# Substitutions in a nanobody against a bacterial acyl carrier protein

The surface that the binder comes to cover is a largely helical face of the acyl carrier protein of Paraburkholderia caballeronis, also annotated as NADH dehydrogenase (ubiquinone) 1 alpha/beta subcomplex 1. The binder is a 118-residue nanobody (VHH). All structures and binding effects here are computed, and no design has been made or tested.

Target sequence: MDAQSQPAPPLPQTVFDIVAMVLRCDAASLSSTTHLFNDLHVDSLNALEILIELEDAFAIEIGTDDAKKMQTLADVVALVTRMRAQPAQ

Starting nanobody: QVQLQESGGGLVQPGGSLRLSCIASGRTSSINVMGWFRQVPGKERTFVSGIRLSDDRTYYVNSVKGRFTISRDRAKNTVYLQMNSLKPEDTAVYYCAALDPGSGFGYWGQGTQVTVSS

Structure prediction before any mutation:
């Protein structure tokens, strides 16, 4: 079994890096249980910035209804994973 | 440095329409998204609508979908928000804002009042 192509960066790590960039914090301080609103104090402005950066990084479209449902970083990873698995026809 | 200048606010009855405009000037080549936020006194600014300048993809908060339409004129470097079927709940100061990747939403207009009242 030859898996020689370069592995893609782990999706959770890429999500954490994007969130840390937008919020200007250390990605190493984030975990899957980190809460966007209670722990990182994301407001509607930062939430939009995160959404746009995720769309660009993963080539996906995230609706504002889906964005409202993201509470923890695990929720964000799950949403991005789901959106990437649903290619447009 | 980017400057944003809004116009088009005013007083209108429920069910009425207004069109907001925002002209961007200065070093606009790095701006990724332009959009609209609104603020009611005593509350934080909240997102209303945005447009990504690279491909004109649009974003709306659910409470305005079907009623508000964002668009832009590339030649005039201007973004518009057509607001139809206005409700008293839409009463707020509306701000134009621009997103510069890496710096966030760092550019804001002065705001224009929209009042929906009979």
């Amino acid at each position: 079994m030859d898996a020689q192509s370069q592995p893609a960066p782990p999706l959770p790590q890429t999500v954490f890096d994007i969130v840390a960039m937008v919020l200007r914090c250390d990605a190493a301080s984030l975990s899957s249980t980190t809460h966007l609103f209670n722990d990182l104090h994301v407001d509607s402005l930062n939430a939009l910035e995160i959404l746009i950066e995720l769309e660009d990084a993963f080539a996906i479209e995230i609706g504002t209804d889906d964005a409202k449902k993201m509470q923890t970083l695990a929720d964000v990873v799950a949403l991005v994973t789901r959106m990437r698995a649903q290619p447009a026809q | 440095q980017v400057q944003l200048q809004e116009s088009g606010g005013g007083l209108v009855q429920p069910g009425g329409s207004l069109r907001l405009s925002c002209i961007a000037s200065g070093r606009t080549s790095s701006i990724n998204v332009m959009g609209w936020f609104r603020q009611v006194p005593g509350k934080e600014r909240t997102f209303v609508s945005g447009i990504r300048l690279s491909d004109d993809r649009t974003y709306y908060v659910n409470s305005v979908k079907g009623r508000f339409t964002i668009s832009r004129d590339r030649a005039k470097n201007t973004v518009y928000l057509q607001m139809n079927s206005l409700k008293p709940e839409d009463t707020a100061v509306y701000y134009c804002a621009a997103l510069d990747p890496g710096s966030g939403f760092g550019y804001w207009g002065q705001g224009t009042q929209v009042t929906v009242s009979s």

Numbering runs sequentially along each chain and follows no antibody scheme. On the target, the helical part of the site comprises M21, V22, S44, L45, N46, L48, E49, L51, I52, E53, E55, D56, T64 and K68, while loops supply R24, D43, E61 and I62. Substitutions always refer to the binder, and each round is made on, and compared with, the best design so far.

## Round 1: R52E/Y59W/S103T/F105E

R52E/Y59W alters CDR2, and S103T/F105E alters CDR3. The starting design has no reliable placement on the target, so the original residues have no assignable partners. The variant scores below the start and is dropped. Its placement is also uncertain. Adding glutamates may be unfavorable against an acidic target, but contacts offer no explanation.

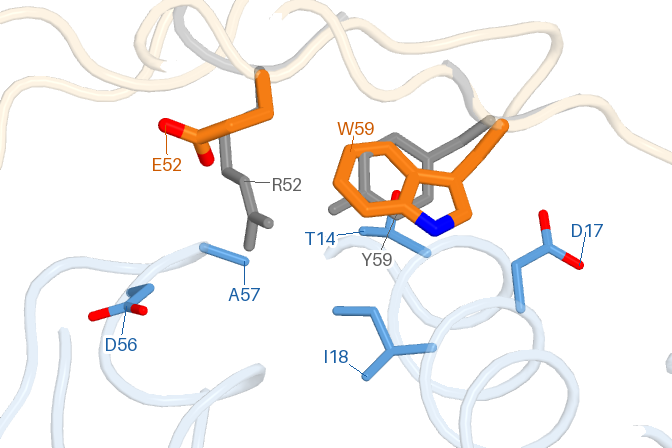
Y59W and R52E near target T14, D17, I18, D56 and A57, with the old binder overlaid on the new pose; in close-ups, old side chains are gray, new ones orange and target residues blue. Dashes in these pictures mark polar contacts in a single prediction; only those that persist from model to model count as bonds in the text.

## Round 2: G104N

G104N gives a polar side chain to a flexible CDR3 glycine with no known partner. Predicted affinity decreases, and the starting design is retained. The binding mode remains unresolved, leaving the cause open.

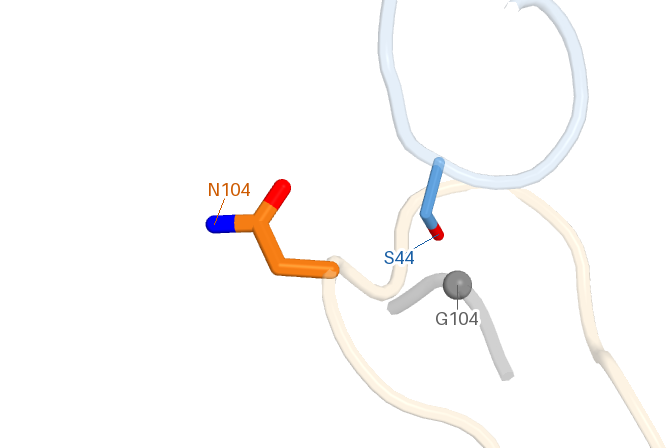
G104N near target S44, with the old binder overlaid on the new pose.

## Round 3: F105L

F105L exchanges an aromatic CDR3 residue, whose contacts are undefined, for a smaller aliphatic one. The substitution is predicted to be tolerated, scoring about level with the start, which stays the best design so far. With neither design reliably docked, this says little about what the position needs.

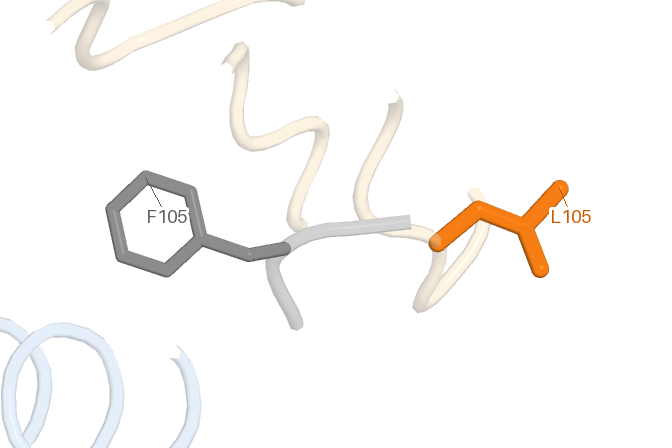
F105L, with the old binder overlaid on the new pose and no target residue close enough to draw.

## Round 4: R52E

R52E reverses a CDR2 charge, this time alone. The arginine has no established partner. The variant is predicted to bind worse and is discarded. No dependable pose emerges, although repulsion from the target's carboxylates is a plausible reason.

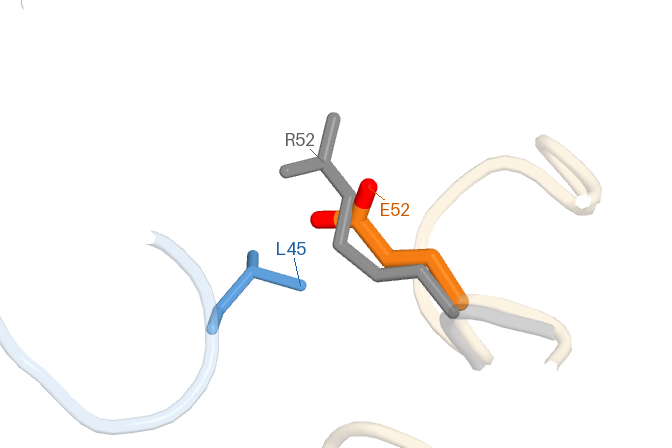
R52E near target L45, with the old binder overlaid on the new pose.

## Round 5: N32D/Y59R/P101M/G104D

N32D in CDR1, Y59R in CDR2 and P101M/G104D in CDR3 all replace residues of unknown contact. Together they are predicted to destabilize the complex, and none is kept. The variant cannot be placed with confidence, and the individual effects cannot be separated.

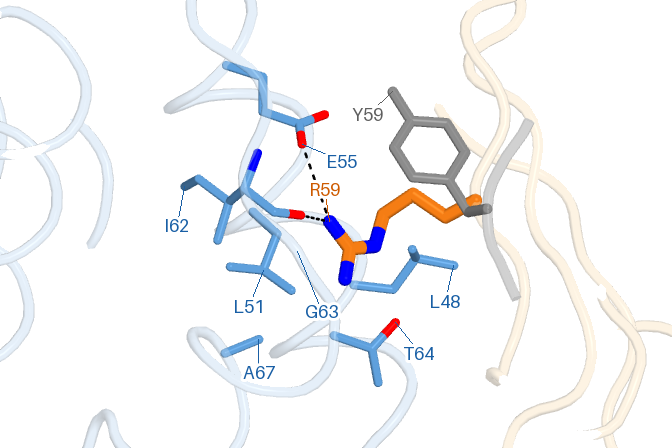
Y59R with target L48, L51, E55, I62, G63, T64 and A67.

## Round 6: R57K

R57K keeps a positive charge in CDR2 but trades a guanidinium group, with no defined partner, for an amine. It scores below the starting design, which stands. Arginine offers more hydrogen-bond donors than lysine, but without a trustworthy pose that explanation is speculative.

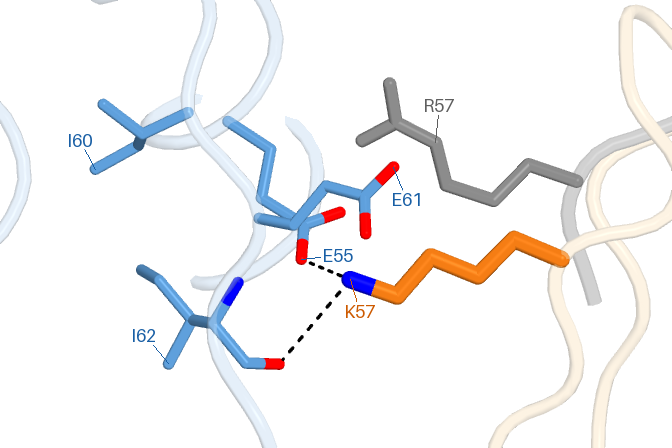
R57K with target E55, I60, E61 and I62.

## Round 7: V33M

V33M replaces a compact CDR1 valine, whose neighbors on the target are unknown, with a longer, more flexible side chain. The change is predicted to be damaging and is not retained. Docking stays ambiguous and suggests no cause.

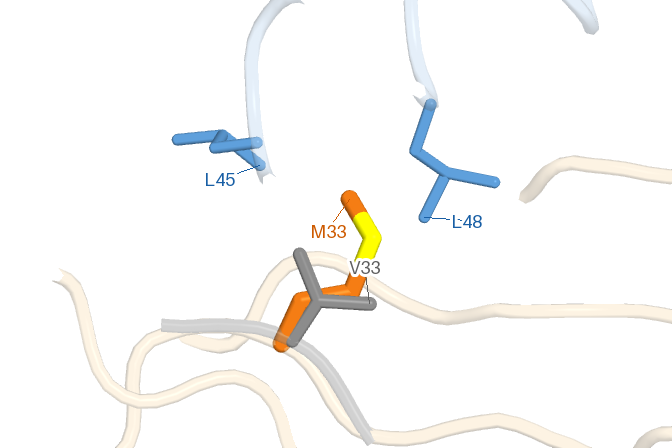
V33M near target L45 and L48, with the old binder overlaid on the new pose.

## Round 8: L99K/P101R/G102S/G104N

L99K/P101R/G102S/G104N puts basic and polar residues into CDR3 in place of a leucine, a proline and two glycines, none with assignable contacts. Predicted affinity increases greatly, and this becomes the best design so far.

The complex now has a defined pose. Binder K99 lies against target I52 and E53 and forms a salt bridge with E53. Binder R101 grazes the same glutamate, and the backbone of binder S102 hydrogen-bonds to it. Binder N104 rests on target E49 and hydrogen-bonds to E49, R24 and the backbone of V22.

The added positive charge and hydrogen-bonding groups probably complement this acidic face, though the gain belongs to the set as a whole. G104N alone scores below the start in round 2, so its value appears to depend on the surrounding loop.

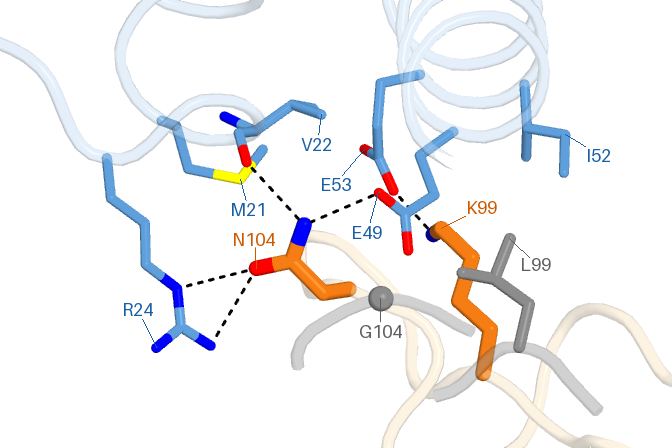
L99K and G104N with target M21, V22, R24, E49, I52 and E53.

## Round 9: Y59D/S102D/S103R/N104V

Y59D replaces a tyrosine that covers target L48, L51 and I52 and hydrogen-bonds to E55. S102D/S103R/N104V changes the serine whose backbone binds target E53, the serine that brushes M21 and E53, and the asparagine linking V22, R24 and E49.

The variant is predicted to bind far worse, so the round 8 design stays. The defined pose is lost. The aspartates would sit near target glutamates, and valine cannot make asparagine's side-chain hydrogen bonds; either effect could contribute.

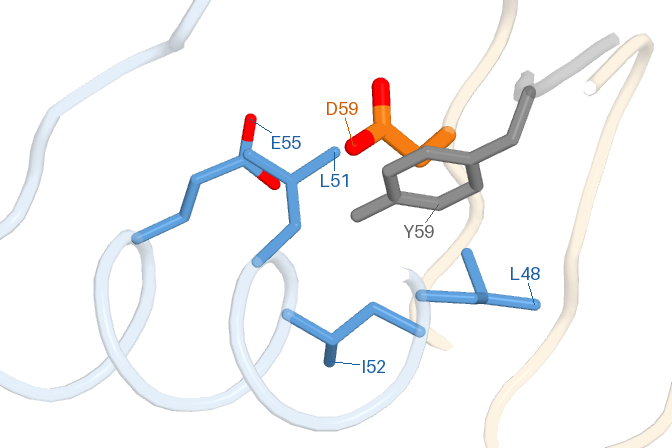
Y59D with target L48, L51, I52 and E55.

## Round 10: G106N

G106N changes a CDR3 glycine that has no persistent contact with the target. The substitution is predicted to be advantageous and is carried forward. The asparagine makes only glancing contact with target R24, which hardly explains the gain. Replacing glycine may also restrain the loop in a useful conformation.

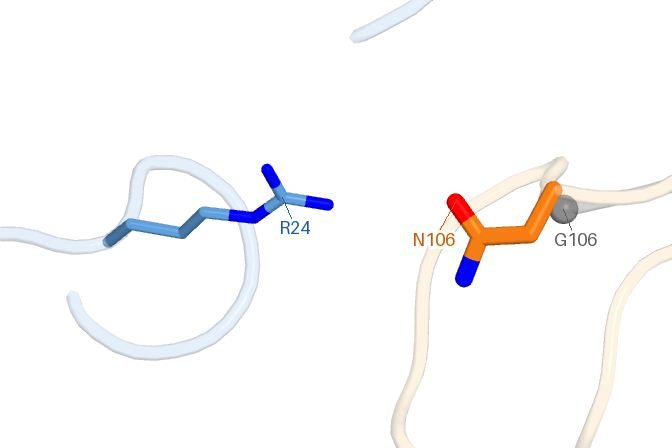
G106N with target R24.

## Round 11: R52Y/K99Y/R101K/S102K

R52Y removes an arginine that forms salt bridges with target E55 and D56. K99Y removes the lysine that lies along target E49, I52 and E53 and pairs with the charge of E53. R101K/S102K alters the residues that reach E53 by a light touch and a backbone hydrogen bond, respectively.

Predicted affinity decreases sharply, and the round 10 design is kept. No reliable pose remains. The binder's net charge is unchanged, which suggests that the location of basic groups matters, although the added bulk could also be responsible.

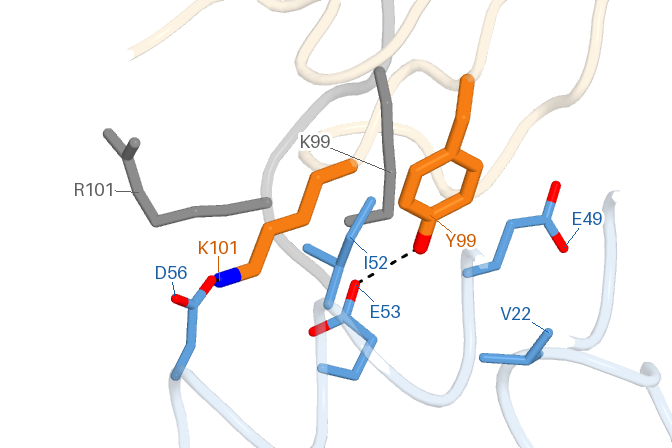
K99Y and R101K with target V22, E49, I52, E53 and D56.

## Round 12: K99Y

K99Y alone replaces the lysine that spans target E49, I52 and E53 and makes the E53 salt bridge. It scores far below the best design so far and is rejected.

The tyrosine contacts only target E49, and the binder shifts. Hydrogen bonds from binder N32, S102 and N104 to target D56, E53 and E49, respectively, disappear. Binder F37 now meets target S44, binder R57 pairs with target E61, and binder R101 leans on target E53, evidently without compensating. Either the missing charge or the bulky ring could displace the loop.

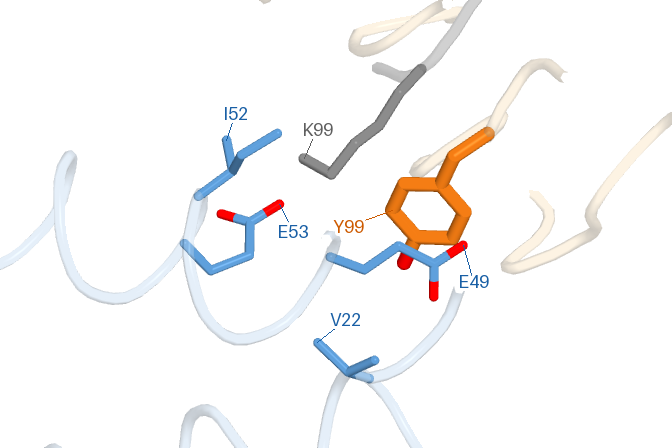
K99Y with target V22, E49, I52 and E53.

## Round 13: K99L

K99L restores the starting leucine, removing the lysine's salt bridge to target E53 and testing a smaller neutral residue beside E49 and I52. It is predicted to destabilize the complex severely, and K99 is retained.

Leucine also reaches only target E49. The pose shifts, and the same hydrogen bonds are lost as with tyrosine. Binder R101 takes up a salt bridge with target E53, while binder F37 and N106 gain contact with target S44 and L45, respectively. Since aromatic and aliphatic replacements behave alike, the likely requirement is lysine's combination of a slender chain and a terminal charge, which appears to hold CDR3 in register.

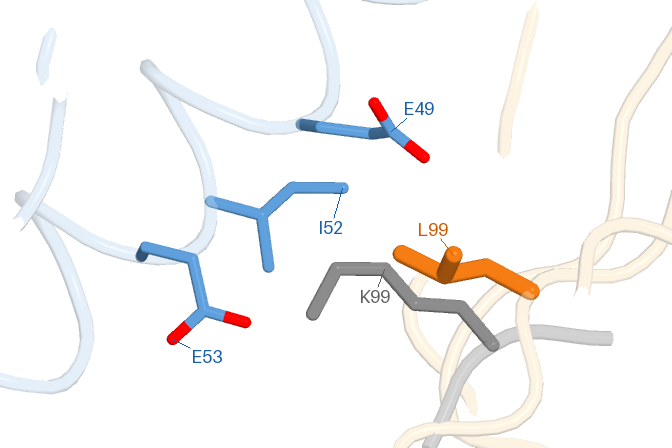
K99L with target E49, I52 and E53.

## Round 14: R52H/R57Y/S103E/N104K

R52H removes the salt bridges to target E55 and D56. R57Y replaces an arginine that runs along target E55 and E61, pairs with E55 and hydrogen-bonds to the I62 backbone. S103E/N104K changes the serine skimming target M21 and E53 and the asparagine bonded to V22, R24 and E49.

The combination is predicted to be highly damaging and is set aside. Its placement becomes uncertain. Loss of the CDR2 charges is a plausible cause, as is putting glutamate near target E53 or lysine near target R24.

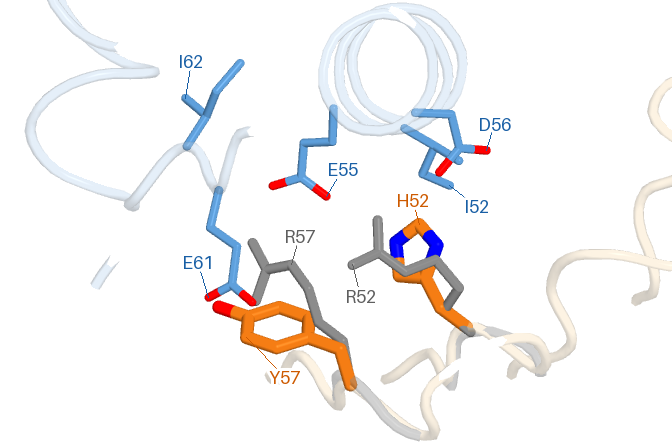
R52H and R57Y with target I52, E55, D56, E61 and I62, with the variant overlaid on the earlier design's pose.

## Round 15: R57F/Y59F/K99Q/F105Y

R57F/Y59F removes the arginine engaging target E55, E61 and I62, and the hydroxyl of the tyrosine that covers L51 and I52 and bonds to E55. K99Q neutralizes the partner of target E53. F105Y adds a hydroxyl to a ring nestled among target L45, L48, E49 and I52, at a position whose backbone bonds to E49.

The variant is predicted to bind much worse, leaving the round 10 design in place. It has no dependable pose. Losing the K99 charge fits rounds 12 and 13, but the other substitutions may share responsibility.

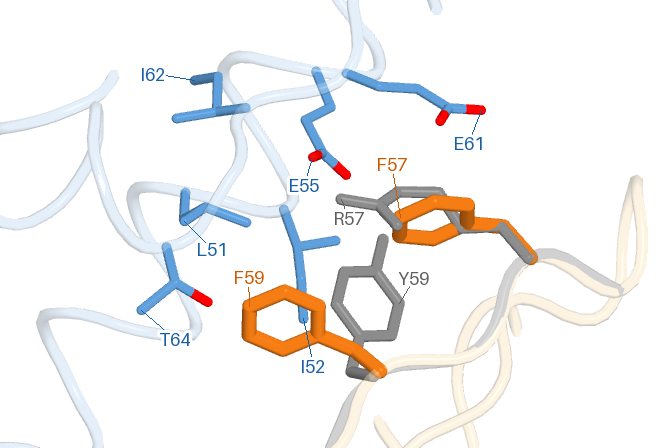
Y59F and R57F with target L51, I52, E55, E61, I62 and T64, with the variant overlaid on the earlier design's pose.

## Round 16: D100L

D100L replaces a CDR3 aspartate that only marginally contacts target E53. Predicted affinity increases, and the substitution is kept.

The leucine is just as peripheral, but its neighbors engage more closely. Binder R101 gains a salt bridge with target D56, and the backbone of binder S103 hydrogen-bonds to target E53. Binder E44 also comes near the like-charged target D43. Removing the carboxylate probably eases repulsion from the acidic surface and may free R101 to reach across the interface.

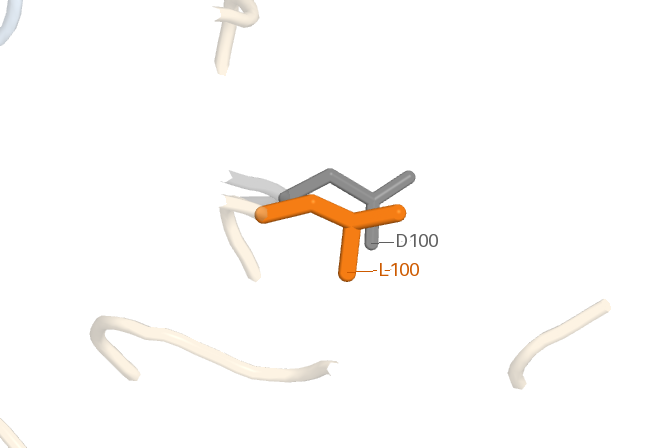
D100L, with no target residue close enough to draw.

## The resulting design

The best design overall is that of round 16, carrying L99K/D100L/P101R/G102S/G104N/G106N, all in CDR3. It is predicted to bind far better than the start and has a confidently modelled interface.

Final nanobody: QVQLQESGGGLVQPGGSLRLSCIASGRTSSINVMGWFRQVPGKERTFVSGIRLSDDRTYYVNSVKGRFTISRDRAKNTVYLQMNSLKPEDTAVYYCAAKLRSSNFNYWGQGTQVTVSS

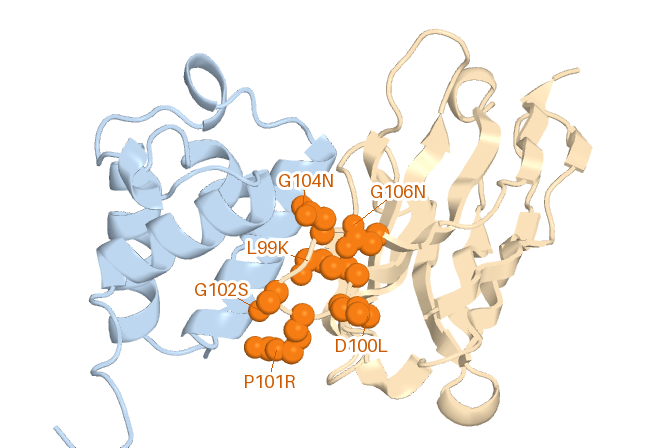
The whole final complex, with the target pale blue, the binder pale orange and side chains that differ from the start as orange spheres.

## What this target wants from a binder

The predictions favor long basic side chains aimed at the target's carboxylates. The strongest evidence is for lysine at binder position 99, facing target E53. In the final model, binder R52 also pairs with target E55 and D56, binder R57 with E55, and binder R101 with D56.

Hydrogen bonds appear to fix the register. Binder N104 links target V22, R24 and E49, the backbones of binder S102 and S103 meet target E53, and binder N32 reaches target D56.

Nonpolar side chains cover the target's L45, L48, L51 and I52. Binder F105 and Y59 do so from the CDRs, assisted by V33 and framework F37, F47 and W108, and Y59 adds a hydrogen bond to target E55. These roles rest mainly on modelled contacts. At the periphery, single substitutions favor leucine over aspartate at binder position 100 and asparagine over glycine at 106.

The predictions argue against neutral replacements for binder K99 and, less directly, against stripping the CDR2 arginines or adding carboxylates opposite the acidic face. Binder E44 and D55 remain near target D43 and E61, respectively, and the effect of relieving those like-charge pairs is untested.